The target was a HAD hydrolase-like protein from Gemmatimonadota, possibly a single domain of it. Its binding site was mostly helical, with adjoining loops, and mixed hydrophobic side chains with charged ones.

Target sequence: MARASVLTFDCYGTLVDWEAGIANAFLRAARADAVELDRTRVLEAYARAEPLVQQRTFRPYREVLALTAVEVARQLGWSVTPQQATFLPESLATWPPFSDTNPALERLVGAGFTLGILSNVDPDLLSATLGQLSVPFDFTVTAEDVRSYKPAHAHFLEARRIVGDRWWMHVAQSYFHDIVPATSLGISAVWVNRKAERPTGAARARHDVADLTALAEWLEA

Starting binder, a 67-residue miniprotein: MPLVSYRDLAREYFERVKGELTEAQQRKLKRNLEIIADIAEELGFDQTDDPEYVNQFFEYVANDFLR

Co-folded model of the target and the binder:
């Protein structure tokens, strides 16, 4: 029964703490340039810039990260060359999983679920991240695979093709990138609402949990 | 789909929500929406054929900065 059942996951923000990874990368690179940055201001500037960079003509995520780093640095008064900006995509392999990620994934594999990843990332960068995860994933759909970024529908449409008629839930932290498009396509979603945010629109996940431990508990019940 | 500017959408969004905000919240939101419009212009694309997603992006930003 569970092997016929599929869970797809957003990666960065759901499985991996991208905020910690990005903030640490910026602070380290800036300090090497004798600049002190504020963690909160870095993340605020990132949130303003990255979705706009991503909505341009399709680019690999490595390039999106580098362009975003230039813009974030500019907003914060730090002059960064394009070559210096590569510190950000180069840091991605070190962005840590959340503490609940690996134990929860082990429980889900032990329960027999088929696991997939739907992520706004490049395949080689995702492969590096997968090295930090304690279970294999049965399939991945990256932005480069579909030449598109969430919240556009391409990841979800490709995943629907792979999943077929099987029972399926999409699991994600981001309301904007994941819950909205998944529900608009009639795909059941679980909102891993790590930040205790309010939904910003009418879309509603099938179920809300605070973290992946709670997800595993809910699916085992 | 007709193209609409990020700056026009930001202005319309602000006018739509400002009545529910304190004066301090209004200033912070307006500043951040202007920054987003400035970034879109700097990056060489300041128009969209998908205003619904841009409005959802503005909601995402507003919740992050005002809460």
């Amino acid at each position: 029964m569970a092997r016929a059942s599929v869970l797809t996951f957003d990666c960065y923000g759901t499985l991996v703490d991208w905020e910690a990874g990005i903030a640490n990368a910026f602070l380290r690179a800036a300090r090497a340039d004798a600049v002190e940055l504020d963690r909160t201001r870095v993340l605020e500037a990132y949130a303003r810039a990255e979705p706009l960079v991503q909505q341009r003509t399709f680019r690999p995520y490595r390039e999106v990260l580098a362009l975003t780093a230039v813009e974030v640095a500019r907003q914060l008064g730090w002059s960064v060359t394009p070559q210096q900006a590569t510190f950000l995509p180069e840091s991605l392999a070190t962005w840590p999983p959340f503490s609940d990620t690996n134990p929860a994934l082990e429980r889900l594999v032990g329960a027999g679920f088929t696991l997939g990843i739907l992520s706004n990332v490049d395949p080689d960068l995702l492969s590096a991240t997968l090295g930090q995860l304690s279970v294999p994933f049965d399939f991945t759909v990256t932005a480069e695979d579909v030449r598109s970024y969430k919240p556009a529908h391409a990841h979800f449409l490709e995943a629907r093709r792979i999943v077929g008629d099987r029972w399926w839930m999409h699991v994600a932290q981001s309301y904007f990138h994941d819950i909205v498009p998944a529900t608009s396509l009639g795909i059941s979603a679980v909102w891993v609402n790590r930040k205790a945010e309010r939904p910003t629109g009418a879309a509603r996940a099938r179920h809300d949990v605070a973290d992946l431990t709670a997800l595993a508990e809910w699916l085992e019940a | 789909m007709p193209l609409v500017s990020y700056r026009d959408l930001a202005r319309e969004y602000f006018e739509r929500v400002k009545g529910e905000l304190t004066e301090a919240q209004q200033r912070k939101l307006k500043r951040n929406l202007e920054i987003i419009a400035d970034i879109a212009e700097e990056l060489g694309f300041d128009q969209t054929d998908d205003p619904e997603y841009v409005n959802q992006f503005f909601e995402y930003v507003a919740n992050d900065f005002l809460r």

At the start, helix 2 of the binder lay against target R48 and L52, while helix 3 reached from target E44 and P51 to the loop residues F176 and T200. All structures and binding effects described here were computed, and would need confirmation by experiment. Each mutant was made from, and compared with, the best design so far, called the incumbent.

## Mutant 1: D64I

D64I, in binder helix 3, was predicted to be strongly beneficial. The aspartate had only grazed target A47 and K195, whereas isoleucine packed against A47. Elsewhere, binder Y60 gained contact with target H177, binder V61 met target A47, and binder R67 formed a salt bridge with target E19. A hydrophobic side chain probably suited the alanine's methyl group better than a carboxylate did. This mutant became the incumbent.

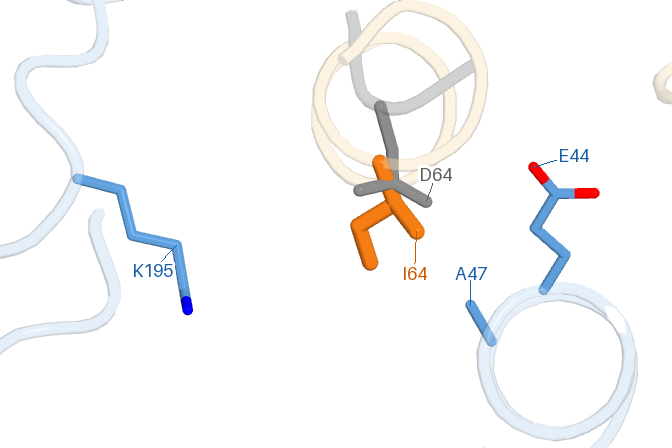
D64I is shown near target E44, A47 and K195, with the old side chain gray, the new one orange and target residues blue. Dashes in these pictures mark polar contacts in a single prediction; the discussion ignores those that don't recur across predictions.

## Mutant 2: E59L

The helix 3 mutant E59L scored below the incumbent and was set aside. Glutamate and leucine both rested against target T200, so the contacts did not explain the decline.

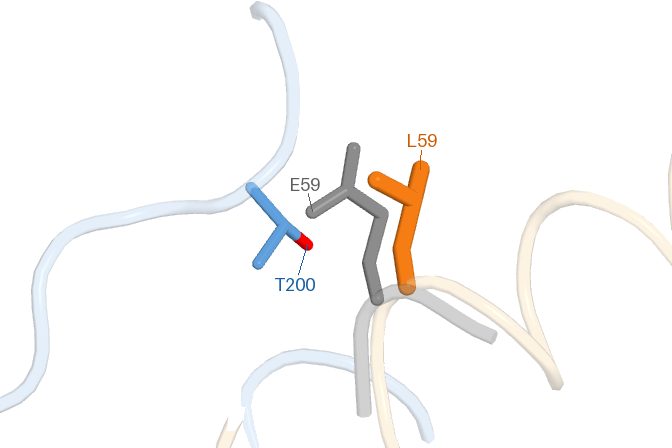
E59L is shown beside target T200.

## Mutant 3: I39D

In helix 2, I39D was predicted to be deleterious and was not kept. Isoleucine had packed against target R48, A49, L52 and E71. Aspartate made a hydrogen bond to target Q75 but gave up that packing and brought its negative charge close to E71. Binder A40 also lost contact with target L52. Repulsion and lost packing together probably outweighed the new bond.

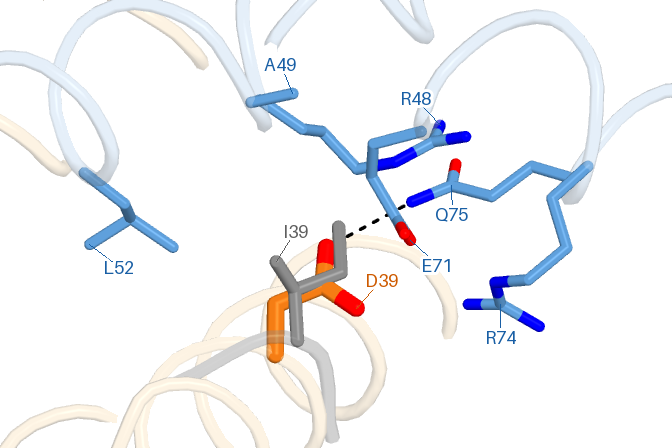
I39D is shown among target R48, A49, L52, E71 and Q75.

## Mutant 4: I36V

I36V, also in helix 2, scored far below the incumbent, so isoleucine stayed. Valine is just one methylene group smaller, and both residues lay against target R48. The fit may have depended on that extra reach, but the contacts alone did not account for so large an effect.

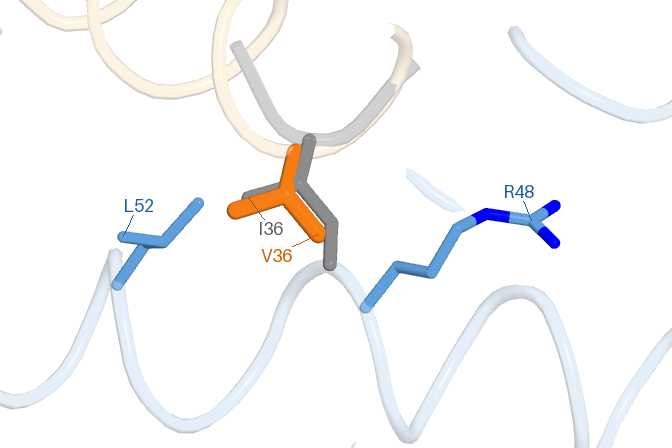
I36V is shown with target R48 and L52.

## Mutant 5: Y53L

The helix 3 mutation Y53L was predicted to be deleterious and was dropped. Tyrosine had formed a hydrogen bond with target Q55 and packed against Q55, P151 and F176. Leucine reached only F176, and binder A40 parted from target L52. The smaller footprint may have been costly in this background.

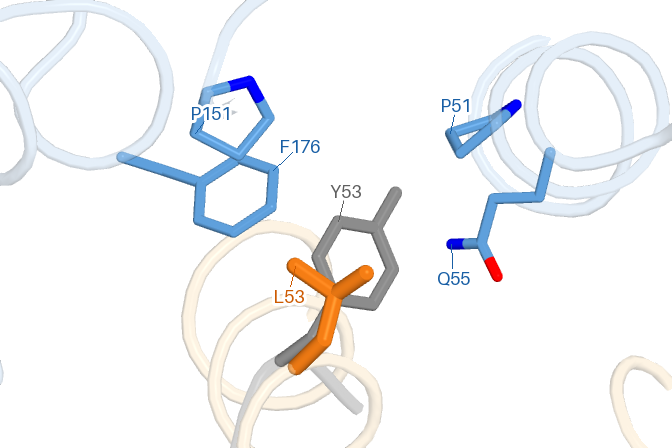
Y53L is shown with target P51, Q55, P151 and F176.

## Mutant 6: V61E

With V61E in helix 3, the design scored far below the incumbent, which was retained. Valine had sat against target A47, but glutamate merely brushed A47, R48 and P51. Contacts from binder A40 to target L52 and from binder F65 to target E44 also disappeared. A carboxylate is costly to remove from water, and here it apparently found no compensating salt bridge, even with target R48 nearby.

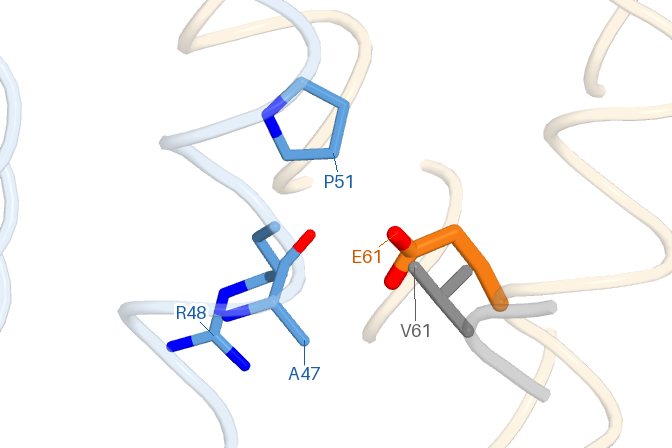
V61E is shown near target A47, R48 and P51.

## Mutant 7: F65V

F65V, near the end of helix 3, scored far above the incumbent. Phenylalanine had contacted target E44 and R48, while valine touched only E44. Binder F45, F57 and Y60 gained contacts with target Q55, R48 and A47, respectively, although binder A40 lost target L52 and binder V61 lost target A47. Removing the ring may have let the other aromatic residues settle more closely. The new incumbent carried D64I and F65V.

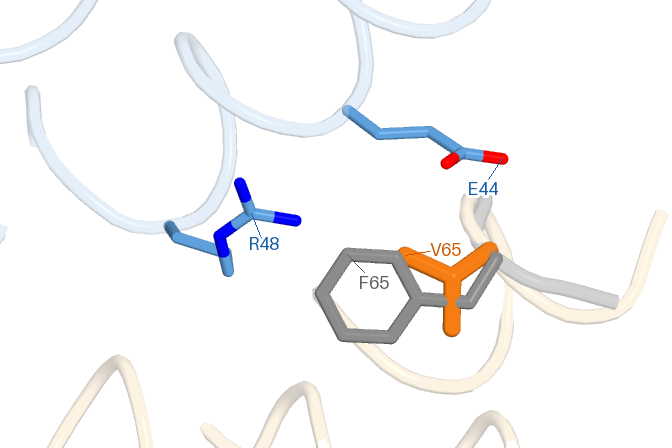
F65V is shown beside target E44 and R48.

## Mutant 8: Y53F

Y53F was predicted to be neutral, leaving the incumbent in place. Without the hydroxyl group, the hydrogen bond to target Q55 was lost, but the ring still met Q55, P151 and F176. That bond therefore seemed to contribute little.

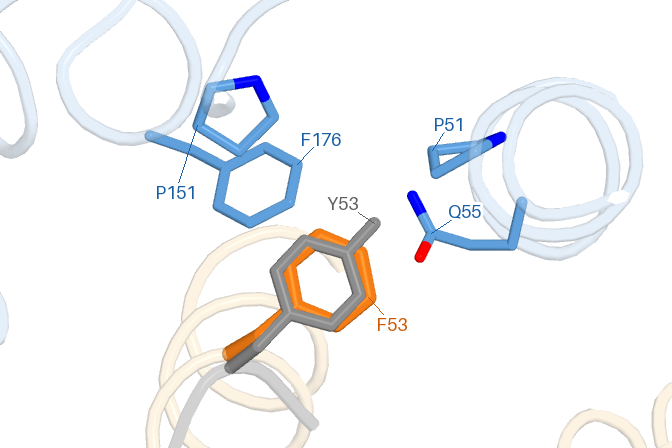
Y53F is shown with target P51, Q55, P151 and F176.

## Mutant 9: V65H

V65H was predicted to be strongly deleterious, and valine was kept. Histidine preserved the packing against target E44, added a hydrogen bond to its backbone and reached target R48. However, binder F57 lost target R48 and binder Y60 lost target A47. Both contacts had also been absent with phenylalanine at position 65, suggesting that a ring there hindered packing elsewhere on the helix.

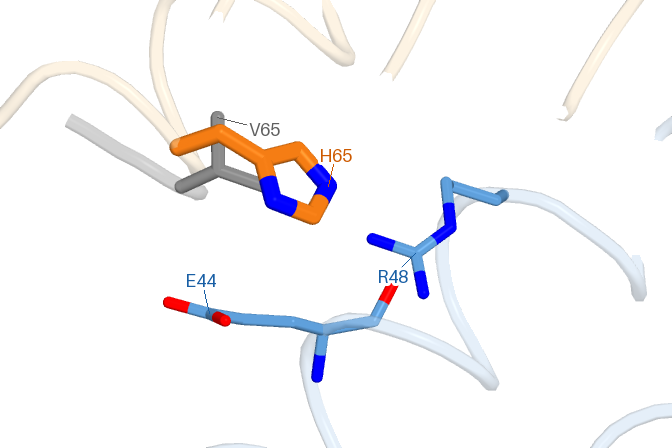
V65H is shown beside target E44 and R48.

## Mutant 10: Y53L with V65

Made in the incumbent that now carried F65V, Y53L scored about level with it. As before, leucine kept target F176 and gave up Q55 and P151. The same local losses thus had a different outcome, perhaps because the repacked helix relied less on position 53. A mutation's effect can depend on the sequence around it. Tyrosine was retained.

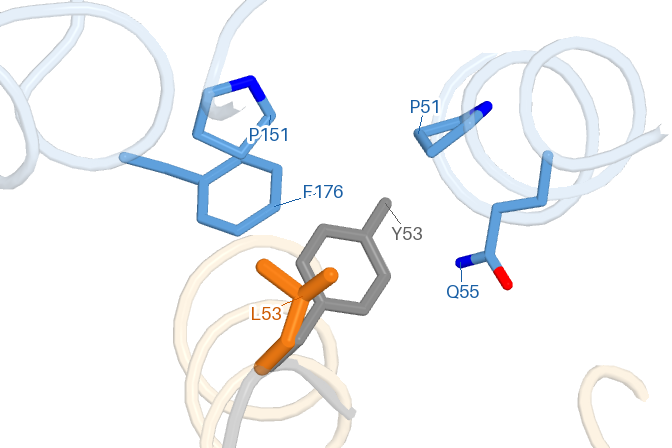
Y53L is shown again with target P51, Q55, P151 and F176.

## Mutant 11: E59G

The mutation E59G was predicted to be beneficial. Glycine kept little of the glutamate's contact with target T200, but binder Q56 gained packing against target V180, and binder N63 formed a hydrogen bond to the backbone of target R198. Glycine usually destabilizes a helix, yet here it outperformed both glutamate and leucine, possibly by leaving room beside the target loop. E59G joined D64I and F65V in the incumbent.

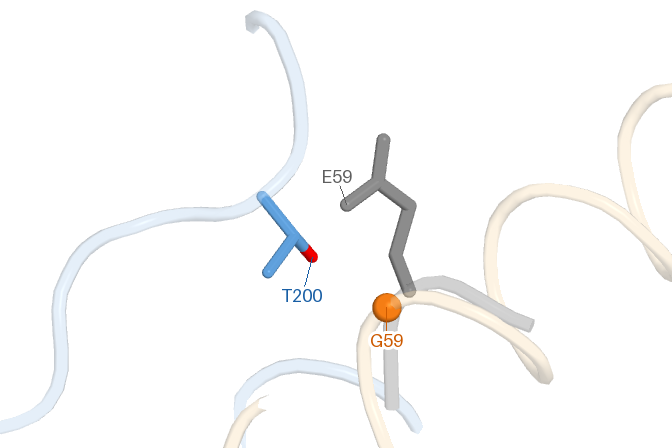
E59G is shown beside target T200.

## Mutant 12: Y60L

At the next position in helix 3, Y60L scored below the incumbent and was discarded. Tyrosine had spanned target A47, P51, F176 and H177, of which leucine retained only F176. Binder F57 also lost target R48, and binder N63 lost its bond to target R198. The large ring probably served to bridge the target's helix and loop.

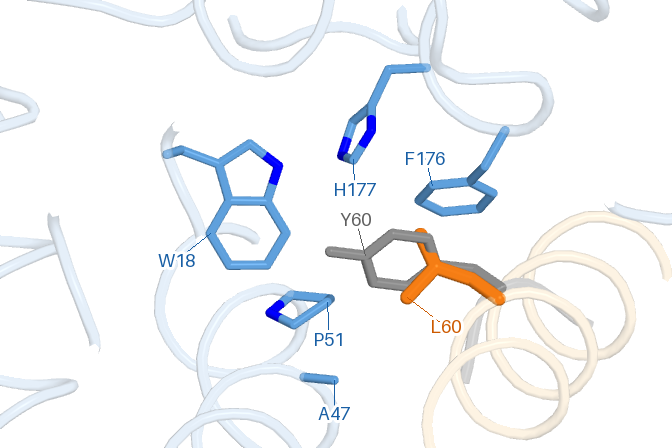
Y60L is shown among target W18, A47, P51, F176 and H177.

## Mutant 13: Y60V

Y60V was predicted to be deleterious, so tyrosine again stayed. Valine likewise reached only target F176. Binder A40 regained target L52, and binder Q56 traded packing against target V180 for a hydrogen bond to T200. Meanwhile, binder F57 lost target F176 and binder N63 lost its bond to target R198. Neither aliphatic replacement appeared able to cover the surface that tyrosine had.

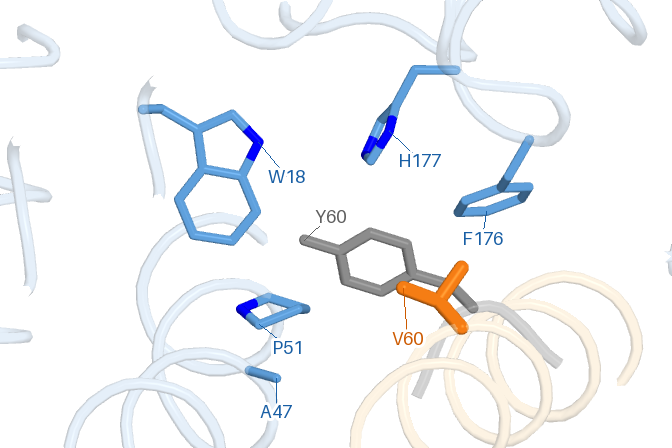
Y60V is shown among target W18, A47, P51, F176 and H177.

## Mutant 14: I39Q

I39Q scored on a par with the incumbent and was not adopted. Glutamine lost target A49 but still packed against R48 and L52, adding hydrogen bonds to target Q75 and the R48 backbone. Binder Q56 shifted from target V180 to a hydrogen bond with T200. Being longer than aspartate and uncharged, glutamine could plausibly preserve packing without repelling target E71.

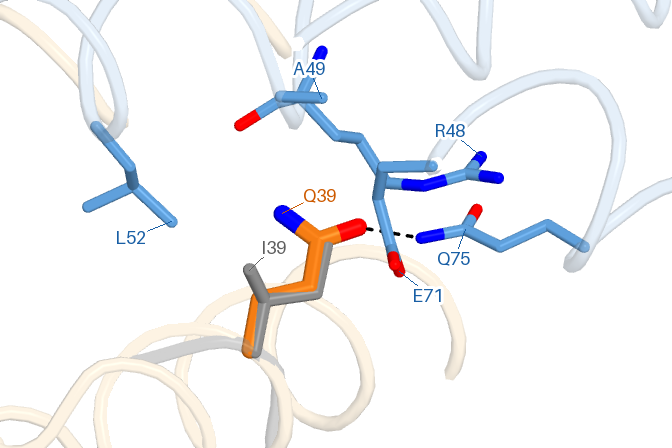
I39Q is shown among target R48, A49, L52, E71 and Q75.

## Mutant 15: I35L

In helix 2, I35L was predicted to be neutral and was not carried forward. Both isomers lay against target R48, suggesting that branching mattered little here. An added contact between binder I39 and target Q75 brought no evident advantage.

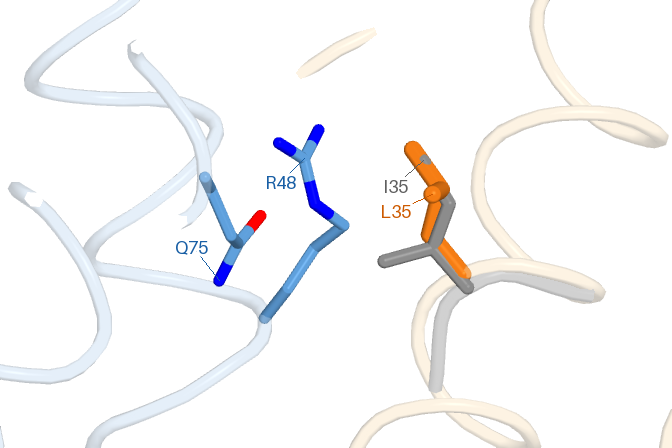
I35L is shown with target R48 and Q75.

## Mutant 16: E42R

The charge reversal E42R, in helix 2, scored about the same as the incumbent and did not replace it. Glutamate had formed a salt bridge with target R74 while lying near the negative E71. Arginine paired with E71 instead and packed against the positive R74, and binder Q56 lost contact with target V180. Either charge met both attraction and repulsion, which probably explained the tie.

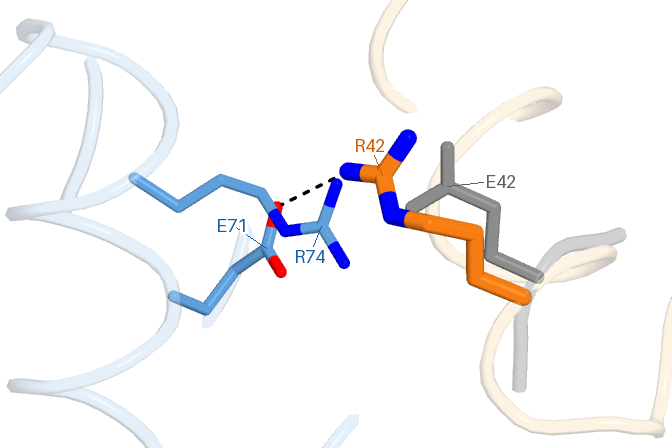
E42R is shown beside target E71 and R74.

## What the predictions favored

The best design combined E59G, D64I and F65V. It scored far above the start, and its interface was predicted with confidence.

Final sequence: MPLVSYRDLAREYFERVKGELTEAQQRKLKRNLEIIADIAEELGFDQTDDPEYVNQFFGYVANIVLR

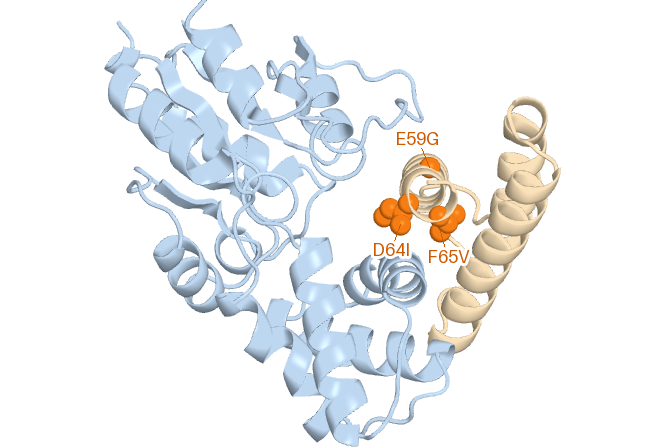
The final complex is shown with the target pale blue, the binder pale orange and side chains that differ from the start as orange spheres.

On binder helix 2, the predictions favored packing against target R48 and L52, with isoleucine rather than valine at position 36, and isoleucine or glutamine at 39. On helix 3, they favored tyrosine at 60, spanning target A47, P51, F176 and H177, alongside the broadly packed but untested binder F57. They also favored aliphatic residues at 61, 64 and 65, facing target E44, A47 and R48, and glycine at 59, beside target T200.

Binder positions 35 and 42 tolerated the alternatives tried, while the need for a ring at 53 depended on the background. The choices to avoid, according to the predictions, were acidic residues at 39, 61 and 64, leucine at 59, smaller aliphatic residues at 60, and rings at 65.